Mutating a nanobody against a Symploca SPOR domain protein

The target was a SPOR domain-containing protein from an unclassified Symploca, possibly a single domain of it: MNELERQVYLQRLCPWCLIKPLPNMQRTVVGRFRTQNDAEGHMRALHSLMPTNNYIVVFDPAPNQGETSL

The starting nanobody, numbered sequentially and not by an antibody scheme, was: QVQLQESGGGLVQAGGSLRLSCAASGRLFGFISVGWFRQAPGKEREFVATIRILGGDTYYTDSVKGRFTISRDNAKNTVYLQMNSLKPDDTAVYYCAASRVYTDEVSDESIYRYWGQGTQVTVSS

In silico complex, binder last:
């Protein structure tokens, strides 16, 4: 499985993405989750252990035909 | 770039113990799970154990339950595999692997995108 195929596979499996925004419009992926509840639960747990900047939960599914993903 | 470095492999007699370490170049909290796979000569790589970094839940393949213990030290950014009651069948190259994907399928190799180079464990009779 090449890297593009793996990325699509993981987006289909776990479309909910937890992001930590960084300066200069950069961001880092903290995790991917199957459900919104899991992503938000993980976000709350991280915040309680290590209060930090914003975390955001985004829905980032595999691309559909005719859409640009990512 | 995230790097994982295994250490602690070696030669040990059957019934003995080894402790493997996996040091991460970044914080462990940047991963959902960190665990271990192994590959014996002529066999496919197989899942051994993994730990959820945030909650500490552990998962093991059946053949190592009761003998192996996975743990982590968040302050040292290191995951450990304590291997007791070693058998010749445990002989393999052991790889540390990390995932940023949260699923119930924790043994699915496809969710682990970050891999170390491996450390040899040899168990003699």
């Amino acid at each position: 499985m090449n890297e593009l195929e793996r990325q699509v596979y993981l987006q289909r499996l776990c479309p909910w993405c937890l992001i930590k925004p960084l300066p200069n419009m950069q961001r880092t992926v903290v995790g991917r989750f199957r459900t919104q509840n899991d992503a938000e639960g993980h976000m709350r747990a991280l915040h309680s252990l290590m209060p930090t900047n914003n975390y955001i939960v985004v829905f980032d599914p595999a691309p559909n035909q005719g859409e640009t993903s990512l | 770039q995230v790097q994982l470095q295994e250490s602690g492999g070696g030669l040990v007699q059957a019934g003995g113990s080894l402790r493997l370490s996996c040091a991460a170049s970044g914080r462990l909290f940047g991963f959902i799970s960190v665990g271990w796979f192994r590959q014996a000569p002529g066999k496919e790589r197989e899942f051994v154990a993994t730990i959820r970094i945030l909650g500490g839940d552990t998962y093991y393949t059946d053949s190592v339950k009761g003998r192996f213990t996975i743990s982590r030290d968040n302050a040292k950014n290191t995951v450990y595999l304590q291997m007791n009651s070693l058998k010749p069948d445990d002989t393999a190259v052991y790889y540390c692997a990390a995932s940023r994907v949260y699923t119930d399928e924790v043994s699915d190799e496809s969710i682990y995108r970050y891999w170390g180079q491996g450390t040899q464990v040899t168990v003699s009779s």

All structures and binding effects described here were computed, not measured.

Predicted binding with L54F and T103D worsened sharply relative to the starting design, the first parent. In the binder, L54 of CDR2 had rested against the target's helical H42, A45 and L46, and T103 of CDR3 against target L13. The mutant could not be placed reliably on the target. A charged aspartate beside a leucine was a plausible liability, but the two mutations could not be judged separately.

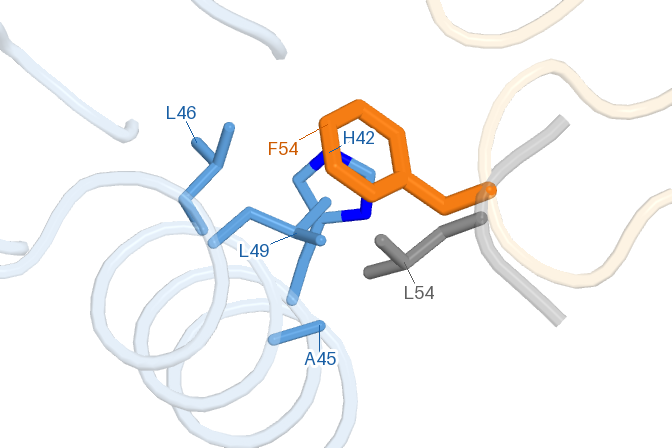
L54F is shown near target H42, A45, L46 and L49, with the old side chain gray, the new one orange and target residues blue. Throughout, dashed lines are the polar contacts of just the one model drawn; the discussion ignores those that don't recur across predictions.

Between R100K with Y112K and the parent, the predicted advantage went heavily to the parent. In CDR3, R100 had hydrogen-bonded backbone to backbone with R32 on a target strand, while Y112 only grazed target R6. No dependable pose emerged. Lysine could in principle have kept the backbone bond, so the old contacts did not explain the loss, though new positive charge near R6 may have contributed.

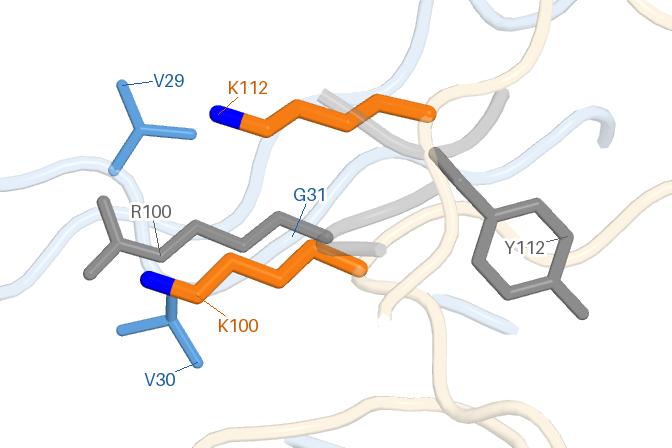
R100K and Y112K are shown with target V29, V30 and G31.

Judged against the parent, Y102P was predicted to confer greatly diminished binding. The binder's Y102 had shared a backbone hydrogen bond with target R32 and laid its side chain against F33 and D38. Proline lacks an amide hydrogen and restricts the backbone, so it probably disrupted this strand-like pairing. The mutant had no credible bound position.

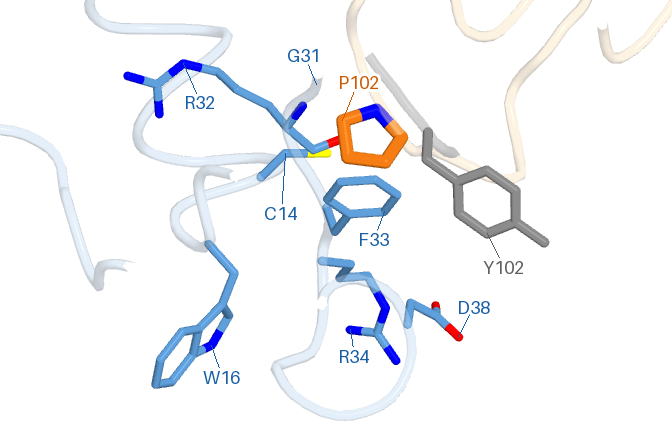
Y102P, laid onto the parent's pose, is shown with target C14, W16, G31, R32, F33, R34 and D38.

As far as predicted binding went, Y102L with R113G was highly beneficial. The binder's L102 kept the backbone bond to target R32 and the contacts with F33 and D38. In CDR3, R113 had formed a salt bridge with target E3 and leaned on R6 and L10, whereas glycine merely brushed R6. Binder R100 also gained contact with target V30. Removing an arginine from beside target R6 may have relieved repulsion worth more than the salt bridge, though either mutation could have driven the gain. This mutant became the parent.

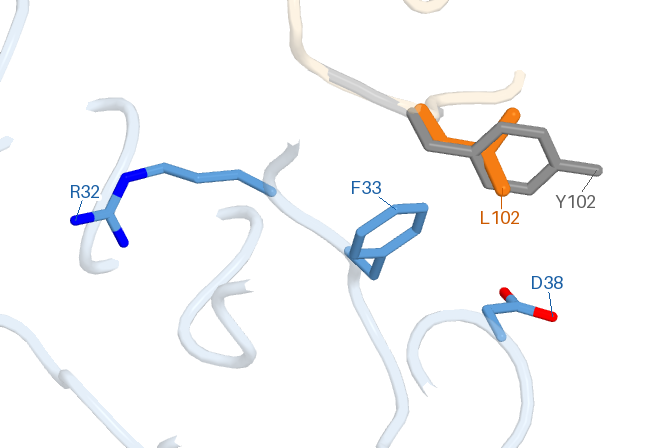
Y102L is shown with target R32, F33 and D38.

The computed verdict on R100V was improved binding. The binder's arginine had touched target V30 and hydrogen-bonded to the backbone of V29. Valine gave up that bond but nestled against both target valines and preserved the backbone pairing with R32. Elsewhere, binder R27 met target M50, and binder F29 met target L46. A compact, branched side chain that favors strands likely suited this nonpolar patch. R100V was carried forward.

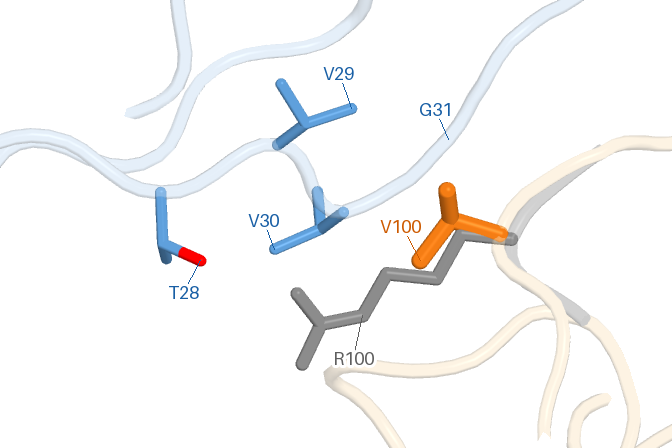
R100V is shown with target T28, V29, V30 and G31.

Restoring two original residues, with V100R and L102Y, seemed to hurt predicted binding. Binder Y102 made the same contacts as leucine, but R100 lost the packing against target V29 and V30, keeping only its backbone bond to R32. Binder L54 gained target L46, while binder R27 lost M50. The result was consistent with a preference for valine at 100, and the parent stayed.

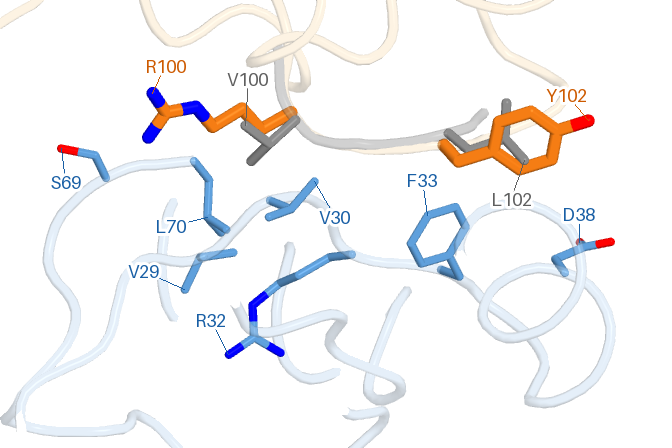
V100R and L102Y are shown with target V29, V30, R32, F33, D38, S69 and L70.

Modelled binding with F29G and I32T worsened greatly. These CDR1 residues had covered a largely nonpolar surface, F29 lying on target L46, L49 and M50, and I32 on target G31, F33 and H42. Glycine removed one side chain, and threonine made the other smaller and more polar. Losing that hydrophobic cover probably explained why no trustworthy complex was found, though each mutation's share was unknown.

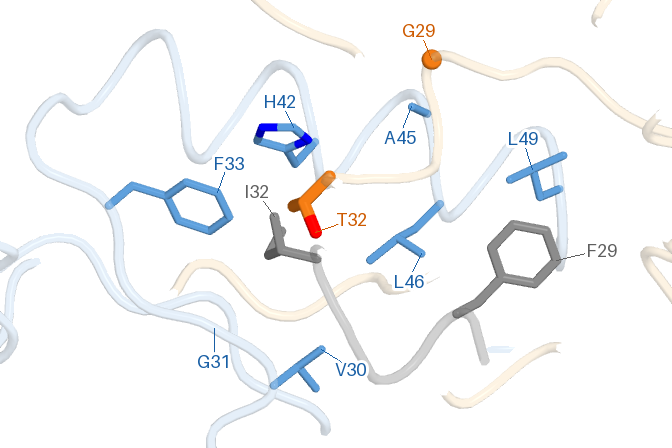
I32T and F29G are shown with target V30, G31, F33, H42, A45, L46 and L49.

Set against G30M with I111F, the parent held a large predicted advantage. G30 in CDR1 had only skimmed target V29 and V30, and I111 in CDR3 had made glancing contact with target R6 and L10. The larger side chains produced no reliable pose. Light contact need not mean spare room, and glycine can permit loop shapes that other residues resist, so either mutation might have distorted the fit.

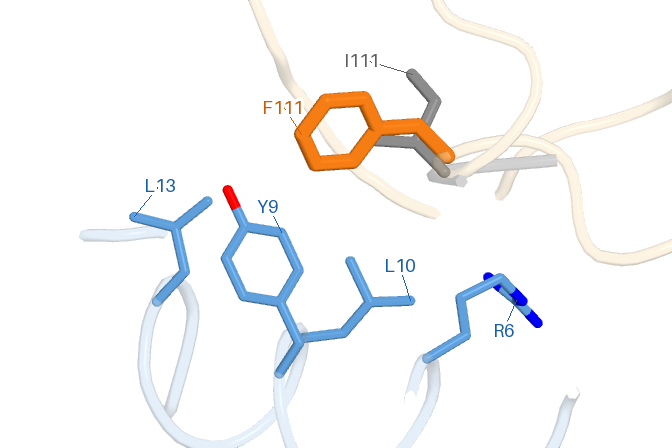
I111F is shown with target R6, Y9, L10 and L13.

Compared with the parent, L54F with S110N conferred improved binding in the model. The binder's L54 had been touching target H42 and A45, and phenylalanine extended along that helix to L46 and L49. In CDR3, N110 retained serine's contact with target Y9 and its backbone hydrogen bond to R6, and added M1. Binder D108 also settled against Y9, although binder R27 lost target M50 and binder F29 lost L46 and M50. Both mutations were kept, with the credit undivided. Since F54 fitted here, T103D became the likelier cause of the first mutant's loss, albeit in a different parent.

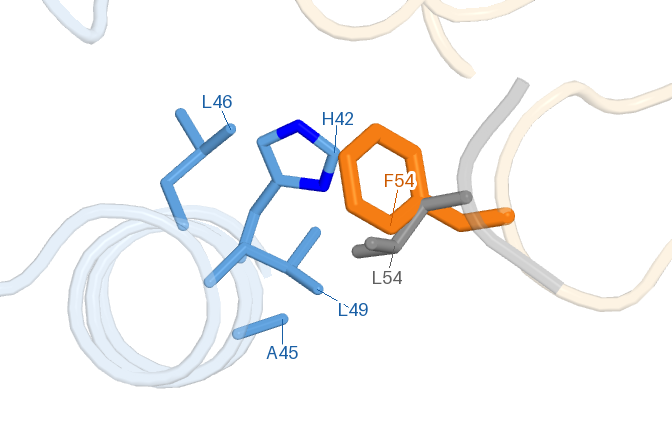
L54F is shown with target H42, A45, L46 and L49.

For predicted binding, V101I with Y114F was about neutral. In CDR3, isoleucine kept valine's contacts with target L10 and C14 and also reached R32. Binder Y114 had hardly touched target V29, and phenylalanine made no consistent contact. Both changes were conservative, and the extra reach brought no evident net benefit, so the parent was retained.

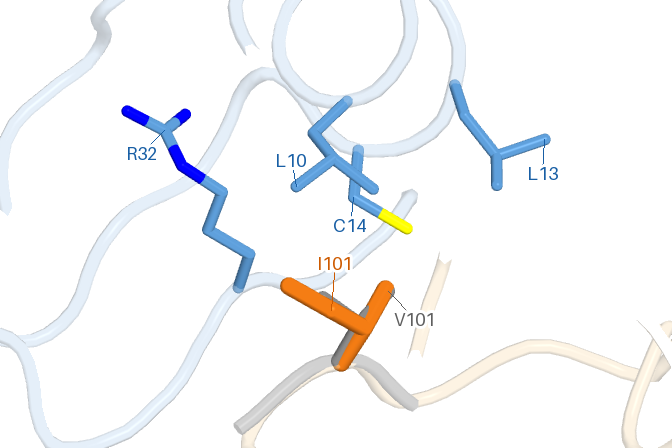
V101I is shown with target L10, L13, C14 and R32.

The modelled verdict on I32T with F54L was much worse binding. Binder I32 had sat against target F33 and H42, but threonine only brushed V30, G31 and H42. Binder L54 fell short of target L46 and L49, and binder L102 lost D38. New contacts from binder F29 to target L46 and M50, and from binder I111 to L10, did not compensate. Both mutants carrying I32T fared badly, suggesting a need for nonpolar bulk there, although it was never tested alone.

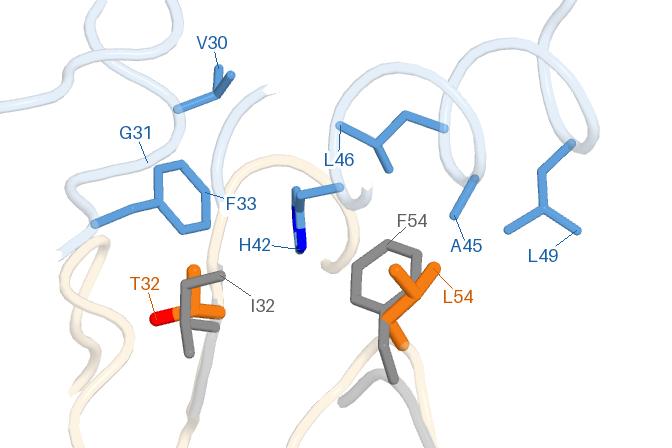
F54L and I32T are shown with target V30, G31, F33, H42, A45, L46 and L49.

L102Y by itself seemed not to matter for predicted binding, and it was not adopted. The binder's tyrosine kept the backbone bond to target R32 and the contact with F33 but lost D38, while binder F29 regained target M50. Position 102 apparently depended more on its backbone than on the choice between these side chains. By inference, R113G had probably supplied the earlier gain alongside Y102L, and V100R the loss alongside L102Y.

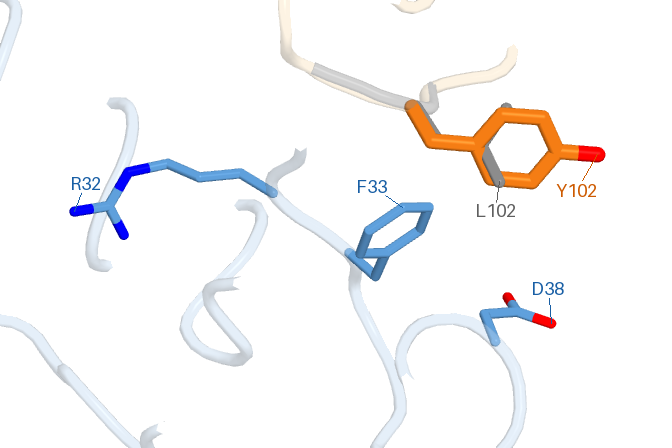
L102Y is shown with target R32, F33 and D38.

Computed binding with G30A and N110I fell steeply, and the mutant found no convincing position on the target. Binder G30 had lain lightly against target V29 and V30, while N110 had touched M1 and Y9 and made a backbone hydrogen bond to R6. This second poor result on replacing G30 hinted that CDR1 needed glycine there, but a branched isoleucine at 110 could also have disturbed CDR3.

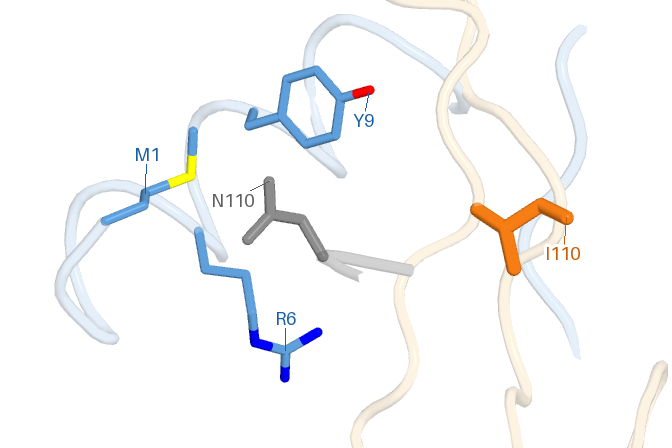
N110I, laid onto the parent's pose, is shown with target M1, R6 and Y9.

Between V101F and the parent, the predicted advantage lay with the parent by a wide margin. Like isoleucine, the binder's phenylalanine contacted target L10, C14 and R32. However, binder D108 lost both its hydrogen bond and its packing with target Y9, and binder N110 lost M1. Contacts gained by binder F29, I32 and N110, with target M50, G31 and R6 respectively, did not make up for this. The ring was probably too bulky for the site and shifted the rest of CDR3.

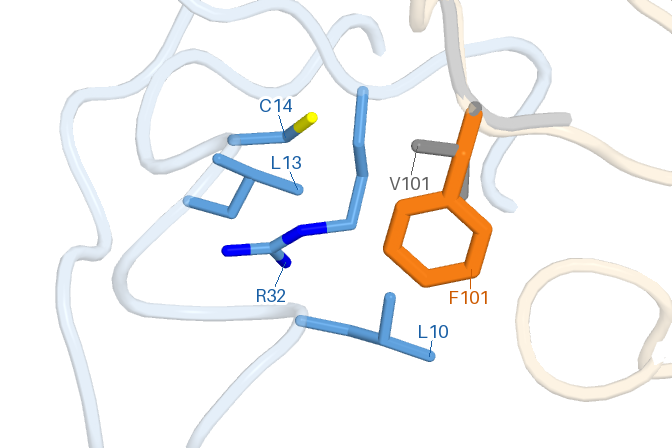
V101F is shown with target L10, L13, C14 and R32.

Judged against the parent, G113E conferred essentially no change in expected binding. The binder's glutamate lay against target R6, which glycine had only grazed, but formed no salt bridge. Glycine was thus not essential, and the earlier gain had more likely come from removing arginine than from adding flexibility. The parent kept G113.

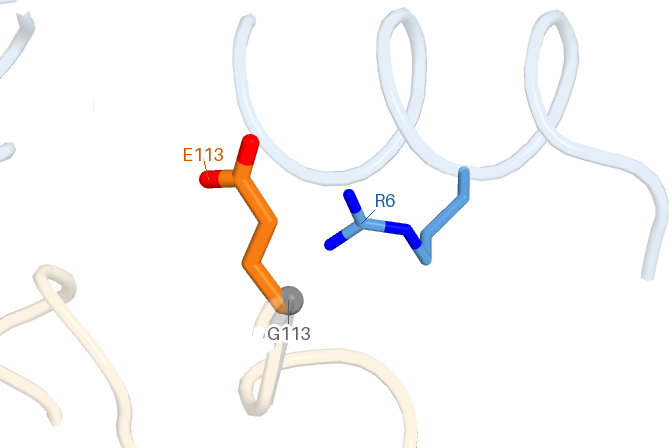
G113E is shown with target R6.

As far as modelled binding went, V100F with N110M was detrimental. Binder F100 kept the backbone bond to target R32 and contact with V30, but lost V29. Binder M110 preserved asparagine's contacts and added packing against target R6. The loss fitted the idea that valine matched the target strand better than larger residues did, although methionine's part could not be separated. Neither mutation was kept.

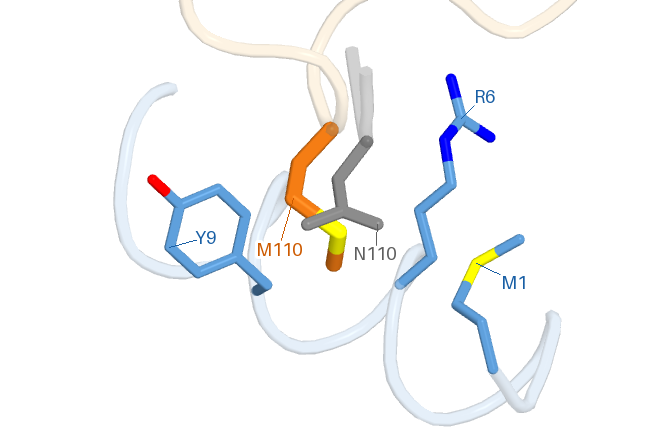
N110M is shown with target M1, R6 and Y9.

The predicted verdict on Y112W was steady binding. The binder's tryptophan, like tyrosine, made only passing contact with target R6, while binder F29 picked up target M50 and binder I32 picked up G31. A larger ring at this peripheral position apparently had little to grip, and the parent remained.

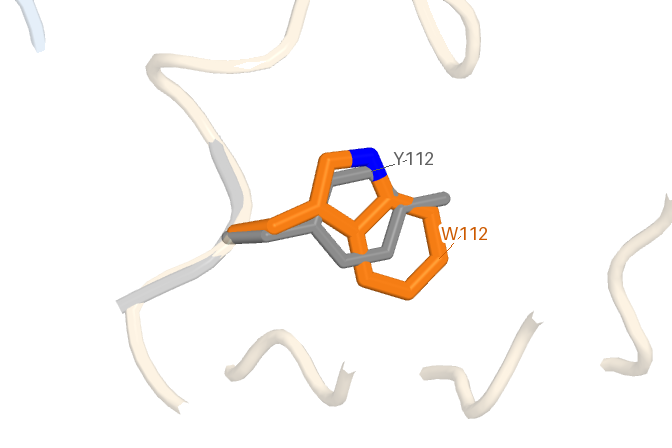
Y112W is shown with no target residue close enough to be drawn.

The best design carried L54F, R100V, Y102L, S110N and R113G. It had a confidently modelled interface and was predicted to bind far better than the start.

Its sequence was: QVQLQESGGGLVQAGGSLRLSCAASGRLFGFISVGWFRQAPGKEREFVATIRIFGGDTYYTDSVKGRFTISRDNAKNTVYLQMNSLKPDDTAVYYCAASVVLTDEVSDENIYGYWGQGTQVTVSS

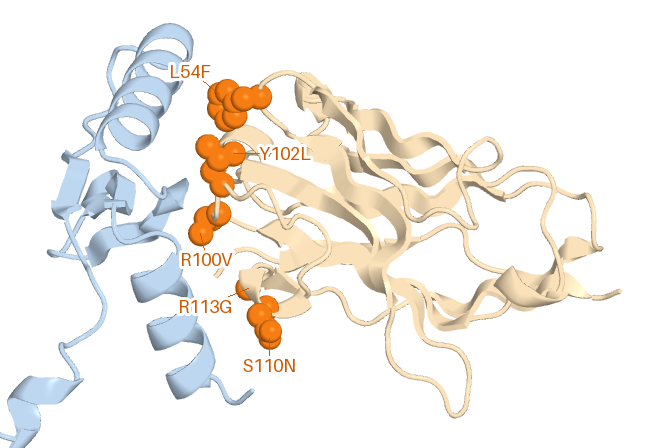
The whole final complex is shown, with the target pale blue, the binder pale orange and the side chains that differ from the start as orange spheres.

Overall, the predictions favored a CDR3 that paired its backbone with target R32 through binder positions 100 and 102. They favored valine at 100 against target V29 and V30, valine or isoleucine at 101 against L10 and C14, and leucine or tyrosine at 102 against F33. The best design also covered the target's H42 to L49 helix with hydrophobic F29, I32 and F54, and held the region of target M1, R6 and Y9 with polar D108 and N110. Position 113 accepted glycine or glutamate, and appeared better off without arginine despite its salt bridge.

The clearest things to avoid were proline at binder position 102 and phenylalanine at 101. On the weaker evidence of paired mutations, the predictions also argued against shrinking the binder's F29 or I32, replacing G30, placing charge at 103 or lysine at 112, and using larger side chains at 100, 110 or 111.